The target is ribose 1,5-bisphosphate phosphokinase PhnN.

Target sequence: MSEIATMAQGEAGAIGPGRLVLVVGPSGAGKDTLLQLAQAACIDDHDVVFPRRVVTRESSAAEDNIAMSPDEFRRGIDHGDFAVHWDAHGHSYALPLEINDDIRAGRAVVVNVSRTVIAALRQAYANVVVVAITAPPDVLAQRLAARARHSDGNIAERLSRSVEDASAQADVTILNAGSADYHSRQLVRVIRNESWRE

Starting antibody Fv, numbered sequentially along each chain: VH: EVQLVQSGAEVKKPGSSVKVSCKASGYTFTDAFIHWVRQAPGQGLEWIGEILPKFDITNYNQKFKDRATLTVDKSTSTAYMELSSLRSEDTAVYYCARREFNSHTFSPLDIWGQGTLVTVSS VL: DIQMTQSPSSVSASVGDRVTITCKASQGNRDYLAWYQQKPGKSPKLLIYAGGTLQSGVPSRFSDSGSGTDFTLTISSLQPEDFATYFCQQKSGILFTFGGGTKVEIK

A model of the two together, with the target as the first chain:
């Protein structure tokens, strides 16, 4: 599997002692908002890093990604430039291999990833925390329906299954049902977990 | 040795509330979840909720969300579960259980309290 | 909403028998499954978790396996102390869901 092969390169054991904090959850759960607020709250903490993801799609104004063409991305895979990569919605995503420098330095690295790469990352890194961000099912269904054209299907059912999948792999789940400020503080507490420096 | 010691049995009338305590020892109380699980007579196990004091995170089974309240007293290393608007079908043994917060693998309910029988009868 | 269906509800067996208990879920990953033992009047005791990791103090005669949505607990040679009720458990979303239990009784 191409994603796992990149991660296994050149390591005799799991990479540490820094923590890899993986933020997962369905679209519409507010992950990006909570991450932005957490990043702002950690701006003066040099032991916490929010790296840019590598993407093959155009970034929105609210995103800070490293853009690559599909050809550049493929070359990056072949050259071993990524810690991990995955595909979603017709686009490719990766974490730069340089996050390993932060992890080896003892820093916490906070990233949004696909749930499909969680198992590989847990194997490759010594200290992984999976945080699932979710919202009440009716809230998720409303947000998805507002973006959906007139395709129907069971939006609530699809969304409920997606939420269950992400949360099953999580070490901790944040139900984003209140204010973004309140829930971002919960996320910051997870990010700054001092016992994870062990 | 890691232990969870619960408060004693209670008899309650319908419509009242019960608060069960769970005192932890032998580990750093705030670094692990306390879960609450109940077992009606002759029945299986039913999850009520979890609390992780370190991060101020509490999650509930939706079935109990409006009636159950999980709290902790960090100074005494004690977790509490309060269940309001009691009914006869709430008669059960209530357990607290620990789940370590860990970086590598799924953490199970590894240490259980002895259980607290709550009987709801008129 | 995930359901955990555990079978059989009871089994009669003799000391030395191989006992197999199954647990079916609407979705499954053995890495997120746990098995518990409960003796009458006692609290549950963790046996196996995280894809086959034995809890400290659990004898090697206990093992699990699984593929797809079917998971099994196996006791390779039943001992007198193994007569108990067994539960599987899985996390689905925020919900911790238990199987209905399998009582292992003396034949």
């Amino acid at each position: 599997m191409s994603e796992i092969a990149t991660m296994a390169q050149g390591e005799a054991g799991a990479i540490g002692p820094g923590r890899l904090v993986l933020v997962v959850g369905p679209s519409g759960a507010g992950k990006d908002t909570l991450l932005q607020l957490a990043q702002a709250a950690c701006i003066d903490d040099h032991d916490v890093v929010f790296p840019r993801r590598v993407v093959t799609r155009e970034s929105s104004a609210a995103e800070d990604n490293i853009a690559m063409s599909p050809d550049e991305f493929r070359r990056g895979i072949d050259h071993g430039d990524f810690a991990v990569h995955w595909d979603a919605h017709g686009h490719s995503y990766a974490l730069p291999l340089e996050i390993n420098d932060d992890i080896r330095a003892g820093r916490a690295v906070v990233v949004n990833v696909s749930r499909t790469v969680i198992a590989a990352l847990r194997q490759a890194y010594a200290n992984v925390v999976v945080v699932a961000i979710t919202a009440p099912p009716d809230v998720l269904a409303q947000r998805l329906a507002a973006r959906a054209r007139h395709s129907d299907g069971n939006i609530a059912e699809r969304l409920s299954r997606s939420v269950e999948d992400a949360s099953a792999q999580a070490d901790v789940t944040i139900l984003n049902a209140g204010s973004a400020d309140y829930h971002s503080r919960q996320l910051v507490r997870v990010i700054r977990n001092e016992s994870w420096r062990e | 040795e890691v232990q969870l010691v619960q408060s004693g049995a209670e008899v309650k009338k319908p419509g009242s509330s019960v608060k069960v305590s769970c005192k932890a020892s032998g580990y750093t109380f705030t670094d692990a979840f306390i879960h609450w699980v109940r077992q009606a007579p002759g029945q299986g196990l039913e999850w009520i909720g979890e609390i992780l004091p370190k991060f101020d995170i509490t999650n509930y089974n939706q079935k109990f969300k409006d009636r159950a309240t999980l709290t902790v007293d960090k100074s005494t290393s004690t977790a509490y579960m309060e269940l309001s608007s009691l009914r006869s079908e709430d008669t059960a043994v209530y357990y607290c259980a620990r789940r370590e917060f860990n970086s590598h693998t799924f953490s199970p309910l590894d240490i259980w309290g002895q259980g607290t029988l709550v009987t709801v009868s008129s | 909403d995930i359901q955990m269906t555990q079978s059989p509800s009871s089994v009669s067996a003799s000391v030395g028998d191989r006992v197999t208990i199954t647990c079916k879920a609407s979705q499954g990953n053995r890495d997120y499954l746990a098995w518990y033992q409960q003796k009458p009047g006692k609290s549950p005791k963790l046996l196996i978790y995280a894809g086959g990791t034995l809890q400290s103090g659990v004898p090697s005669r206990f093992s699990d396996s699984g593929s797809g949505t079917d998971f099994t607990l196996t006791i390779s040679s039943l001992q007198p102390e193994d007569f108990a009720t067994y539960f599987c458990q899985q996390k689905s979303g925020i919900l911790f869901t238990f199987g209905g239990g399998t009582k292992v009784e003396i034949k």

Every structure here, and every verdict on whether a mutation helps or harms binding, is computed rather than measured.

## Mutant 1

Heavy F55 in CDR-H2 rests against target R189, V190 and N193, while light K91 in CDR-L3 hydrogen-bonds to the backbone of target S167 and A170. What do heavy F55->I and light K91->F do together?

Result: The mutant comes out far behind in the prediction, with no reliable pose. Losing the aromatic ring at heavy 55, the hydrogen-bond donor at light 91, or both could be responsible.

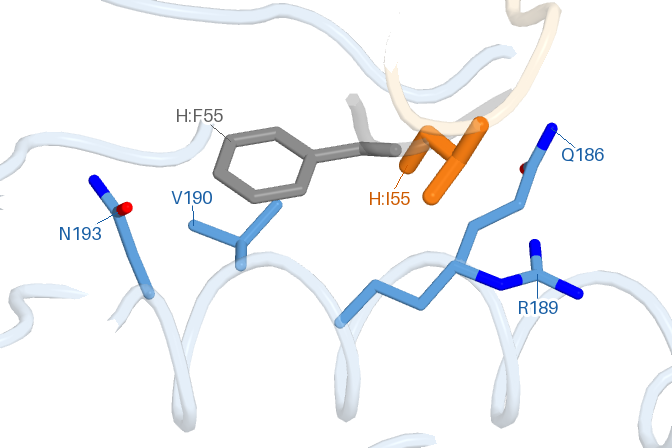
Heavy F55->I overlaid on the parent's pose near target R189, V190 and N193, with the old side chain gray, the new orange and target residues blue. Each close-up shows one of several predicted models, with close polar atoms joined by dashes; the discussion ignores those that don't recur across predictions.

## Mutant 2

Heavy K54 in CDR-H2 hydrogen-bonds to target N193, and heavy N102 in CDR-H3 grazes target V128 and D171. How does heavy K54->S with heavy N102->K fare?

Result: The prediction puts it far behind and cannot place it confidently. Serine may be too short to reach target N193, though the two effects are not separated.

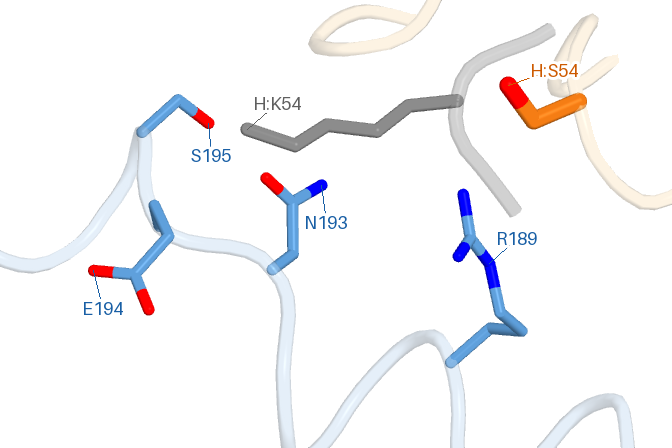
Heavy K54->S near target R189, N193, E194 and S195.

## Mutant 3

Heavy F106 in CDR-H3 has no lasting contact with the target. Does heavy F106->P matter?

Result: It comes out ahead in the prediction and becomes the parent. Proline packs against target Q169, heavy R99 gains a hydrogen bond to the backbone of target D171, and light I2 meets target E164, although light K91 loses its bond to target S167. Proline's rigid ring may hold the loop in a better-fitting shape.

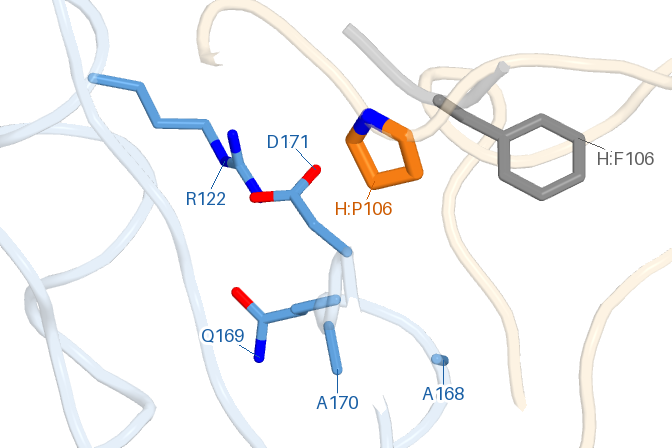
Heavy F106->P near target A168, Q169 and D171.

## Mutant 4

Light K91 now hydrogen-bonds to target T173, and nearby light G93 brushes target V163, E164 and S167. What follows from light K91->E and light G93->L?

Result: This pair falls far behind in the prediction. The pose shifts, leucine lies against target S167, and glutamate finds no steady partner. Glutamate cannot donate hydrogen bonds as lysine does, and leucine may crowd the target helix.

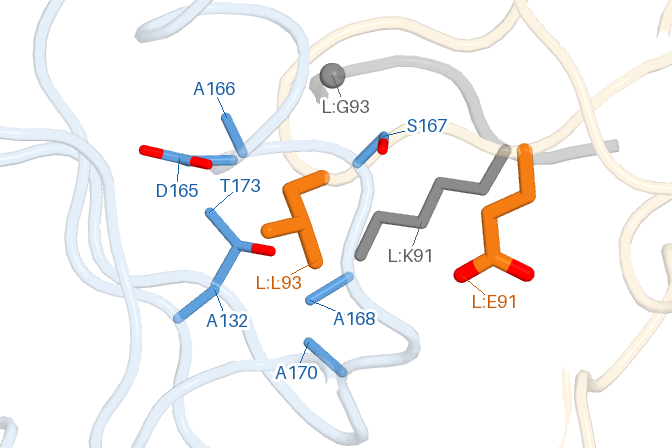
Light K91->E and G93->L near target S167, A168, A170 and T173.

## Mutant 5

Heavy N59 in CDR-H2 hydrogen-bonds to the backbone of target T173, in a strand, and heavy S103 in CDR-H3 touches target N127. Where do heavy N59->D and heavy S103->A leave the design?

Result: They leave it far behind in the prediction, without a dependable pose. Aspartate lacks the amide donor that may secure the strand, but the alanine could also contribute.

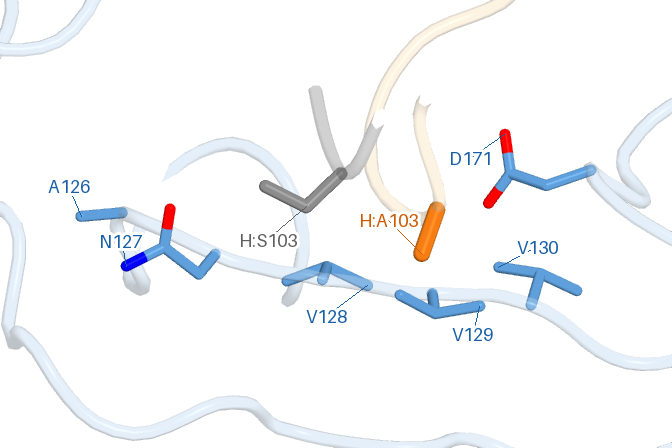
Heavy S103->A overlaid on the parent's pose near target N127, V128 and D171.

## Mutant 6

Heavy R99 in CDR-H3 hydrogen-bonds to the backbone of target D171. What is the effect of heavy R99->Y?

Result: Tyrosine comes out far behind in the prediction, and no trustworthy pose emerges. A stiff, neutral ring probably suits the space beside this acidic loop residue less well than a flexible, positive side chain.

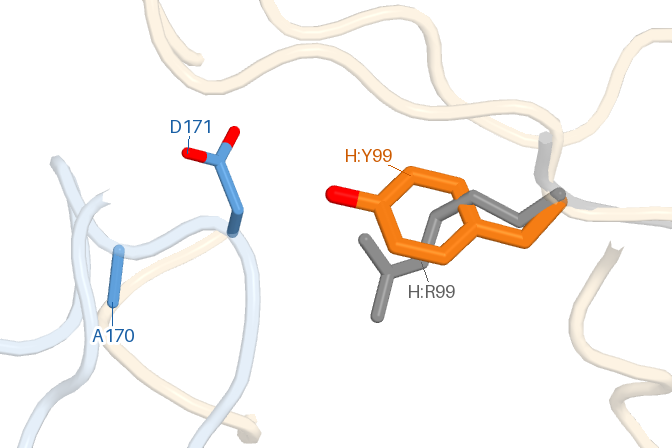
Heavy R99->Y overlaid on the parent's pose near target A170 and D171.

## Mutant 7

Heavy H104 in CDR-H3 skims target R122 and A126, while light K91 bonds to target T173. How do heavy H104->K and light K91->R compare with the parent?

Result: The pair moves ahead in the prediction, and both mutations are carried forward. Heavy K104 hydrogen-bonds to the backbone of target R122. Light R91 bonds to the backbone of target S167 and A170 and packs against A168. Long, positive donors plausibly suit these backbone carbonyls, though neither mutation can be credited alone.

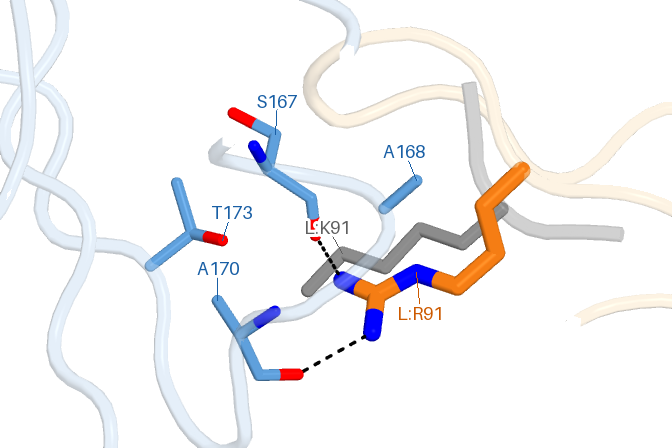
Light K91->R near target S167, A168, A170 and T173.

## Mutant 8

In CDR-H3, heavy F101 lies against target D171 and V172, and heavy S103 against target N127. What happens with heavy F101->W and heavy S103->T?

Result: This mutant comes out ahead in the prediction and is the new parent. Tryptophan keeps the old contacts and adds target V129, threonine only grazes target R122 and D171, and heavy N102 gains a bond to the backbone of target V128. The larger ring may better cover the two strand valines, but its share of the gain is not isolated.

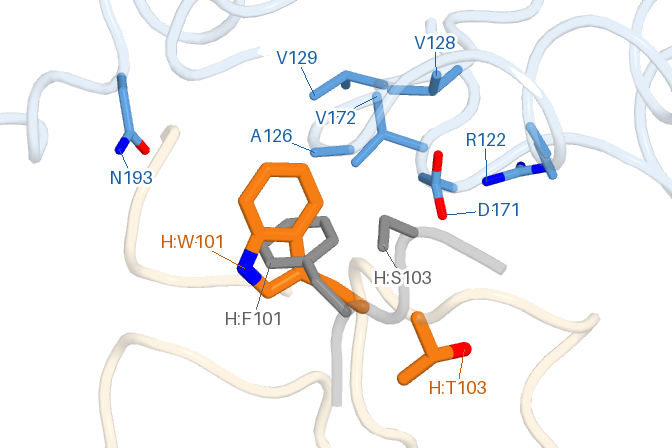
Heavy F101->W and S103->T near target R122, V129, D171 and V172.

## Mutant 9

Heavy F55 covers target R189, V190, N193 and E194, where a helix gives way to a loop. How does heavy F55->W fare?

Result: It comes out behind in the prediction. Tryptophan reaches target V129 and adds a bond to the backbone of target R189, but heavy K54 stops packing against target N193, and heavy D56 loses its bonds to target Y182 and Q186. The bigger ring seems to unsettle its neighbors.

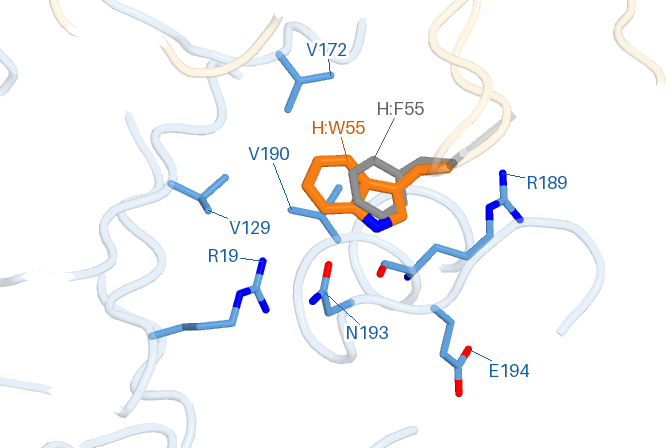
Heavy F55->W near target V129, R189, V190 and N193.

## Mutant 10

Heavy N59 bonds to the backbone of target T173, and heavy W101 spans target V129, D171 and V172. What do heavy N59->E and heavy W101->H bring?

Result: The prediction ranks them far behind, with the pose uncertain. Glutamate removes an amide donor, and histidine offers the valines less nonpolar surface; either could account for the drop.

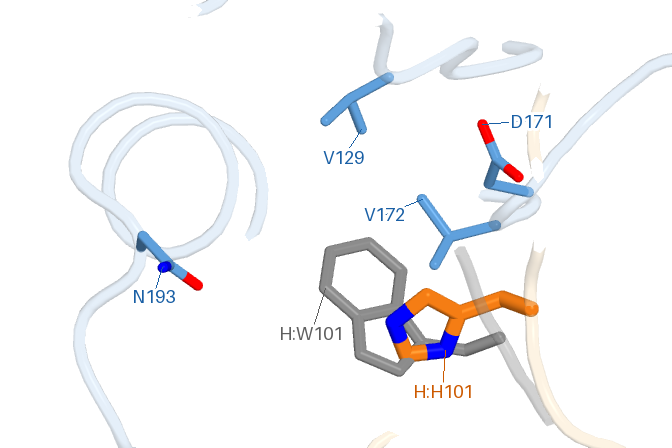
Heavy W101->H overlaid on the parent's pose near target V129, D171 and V172.

## Mutant 11

Heavy F33 in CDR-H1 sits against target V172, and heavy F55 against target R189, V190, N193 and E194. What comes of heavy F33->I with heavy F55->I?

Result: The mutant lands far behind in the prediction. Heavy I33 merely brushes target D171, and heavy I55 retains only packing with target R189 and V190. New contacts elsewhere do not compensate, suggesting that at least one site needs a broad, flat ring.

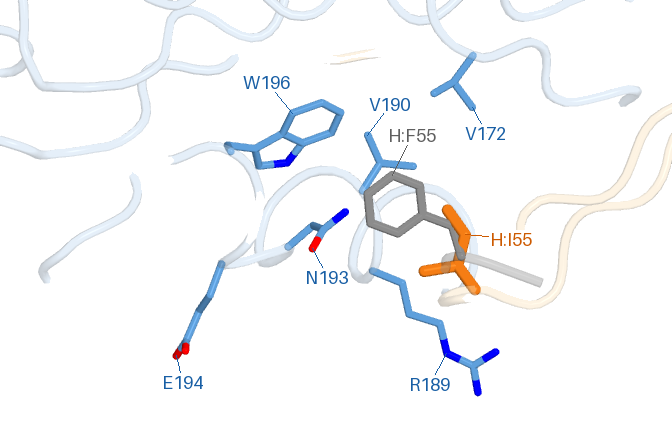
Heavy F55->I near target R189, V190, N193 and E194.

## Mutant 12

Heavy D56 in CDR-H2 forms a salt bridge with target R189, bonds to target Y182 and Q186, and touches target W196. Light G93 skims the target helix around S167. How do heavy D56->L and light G93->D fare?

Result: They come out about level in the prediction, and the parent stays. Leucine makes only glancing contacts, while light D93 bonds through its backbone to target S167. The salt bridge may be dispensable, or gains elsewhere may offset its loss.

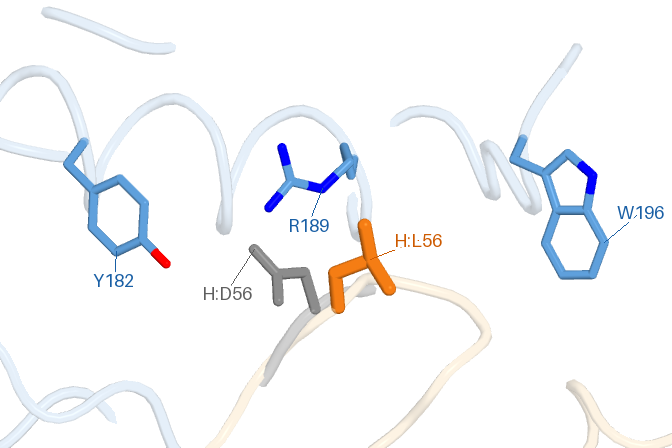
Heavy D56->L near target Y182, R189 and W196.

## Mutant 13

Heavy K54 packs against and hydrogen-bonds to target N193, and pairs backbone to backbone with target W196. What does heavy K54->S do alone?

Result: Serine comes out far behind in the prediction. It holds no steady contact, and neighboring heavy F55 and D56 lose their hydrogen bond and salt bridge to target R189. Lysine's reach probably helps seat CDR-H2 against this target loop.

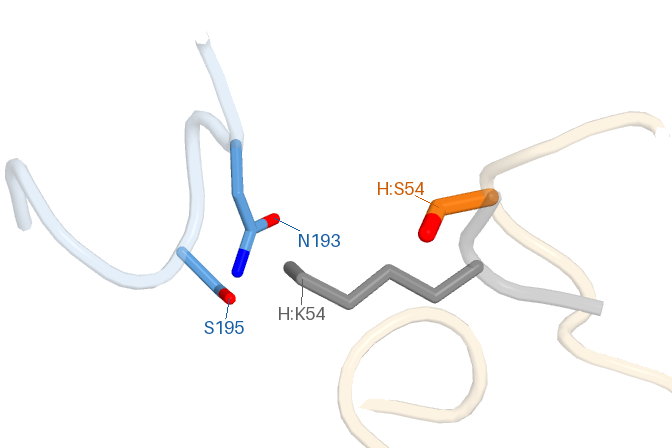
Heavy K54->S near target N193 and S195.

## Mutant 14

Heavy N59 bonds to the backbone of target T173, and light I94 in CDR-L3 nestles against target strand residues T134 and L175. What is the effect of heavy N59->A with light I94->Q?

Result: Together they fall far behind in the prediction and yield no convincing pose. Alanine cannot make the side-chain hydrogen bond, and glutamine puts a polar group beside a target leucine, so either may be at fault.

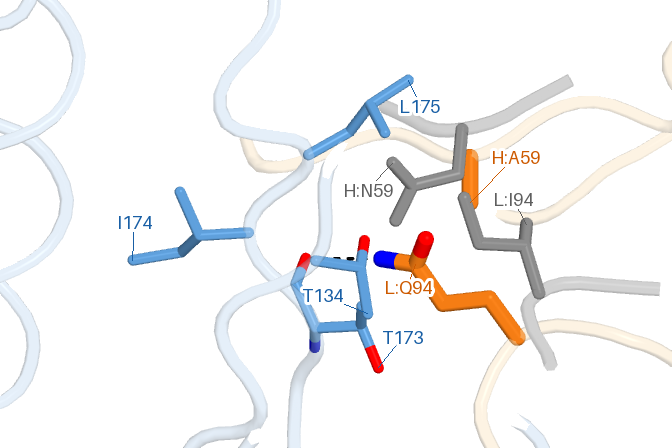
Heavy N59->A and light I94->Q near target T134, T173 and L175.

## Mutant 15

Heavy F55 lies across target R189, V190, N193 and E194, while heavy R99 now only grazes target D171. Where do heavy F55->Y and heavy R99->K rank?

Result: The prediction places them behind the parent. Tyrosine keeps the ring's contacts and adds a bond to target N193, and lysine still grazes target D171. Heavy D56, however, loses its links to target Y182, Q186 and R189. As with tryptophan, extra bulk at heavy 55 may disturb CDR-H2, although the lysine could share the blame.

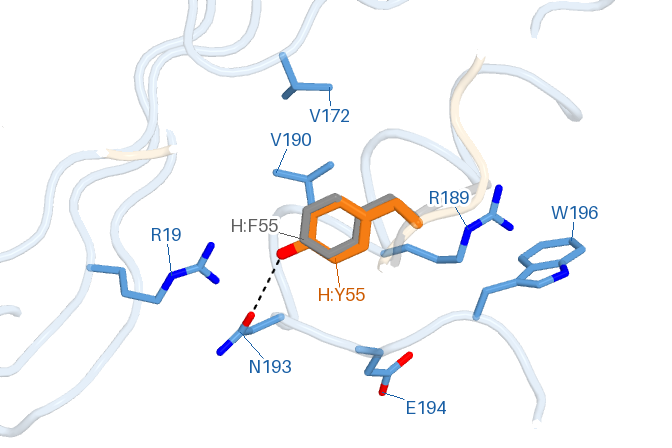
Heavy F55->Y near target R189, V190, N193 and E194.

## Mutant 16

Heavy K54 engages target loop residues N193 and W196. What happens with heavy K54->Y?

Result: This mutant comes out far behind in the prediction. Tyrosine scarcely reaches target R189, and both heavy D56 and framework heavy K74 lose contact with target W196. Bulk apparently cannot replace lysine's flexible chain and charged tip.

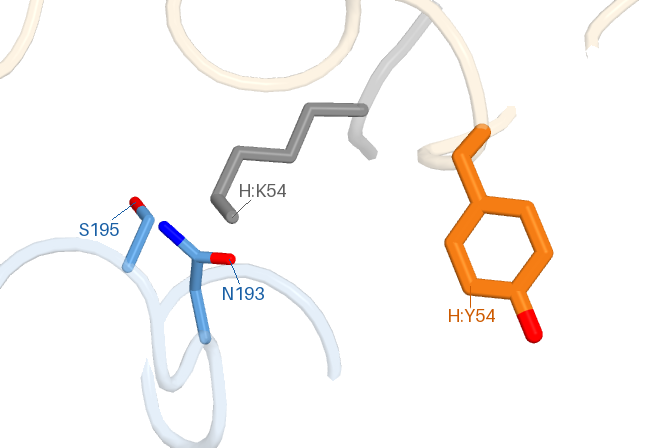
Heavy K54->Y near target N193 and S195.

## What this target wants

Mutant 8 is the best design overall, far ahead of the start in the prediction. It carries heavy F101->W, S103->T, H104->K and F106->P, plus light K91->R.

Final sequence: VH: EVQLVQSGAEVKKPGSSVKVSCKASGYTFTDAFIHWVRQAPGQGLEWIGEILPKFDITNYNQKFKDRATLTVDKSTSTAYMELSSLRSEDTAVYYCARREWNTKTPSPLDIWGQGTLVTVSS VL: DIQMTQSPSSVSASVGDRVTITCKASQGNRDYLAWYQQKPGKSPKLLIYAGGTLQSGVPSRFSDSGSGTDFTLTISSLQPEDFATYFCQQRSGILFTFGGGTKVEIK

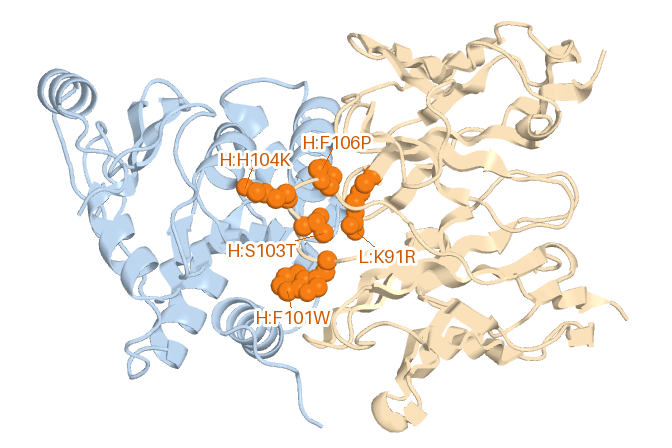
The whole final complex, with the target pale blue, the binder pale orange and side chains that differ from the start as orange spheres.

Around target R189 to W196, the predictions favor lysine at heavy 54 and phenylalanine at heavy 55, both supported by single mutations. Heavy 56 appears more tolerant.

Along the target strands, they favor aromatic rings at heavy 33 and 101 over target V172, an amide at heavy 59 for the backbone of target T173, and a nonpolar side chain at light 94. Long, positive side chains are favored at light 91 and heavy 104, beside target A168 and R122. These preferences rest on paired mutations and are less certain. Single mutations support proline over phenylalanine at heavy 106 and arginine over tyrosine at heavy 99.

The predictions disfavor serine or tyrosine at heavy 54, and the combinations that put an acid at heavy 59 or light 91. They also disfavor enlarging the ring at heavy 55, where added contacts come with losses at neighboring residues.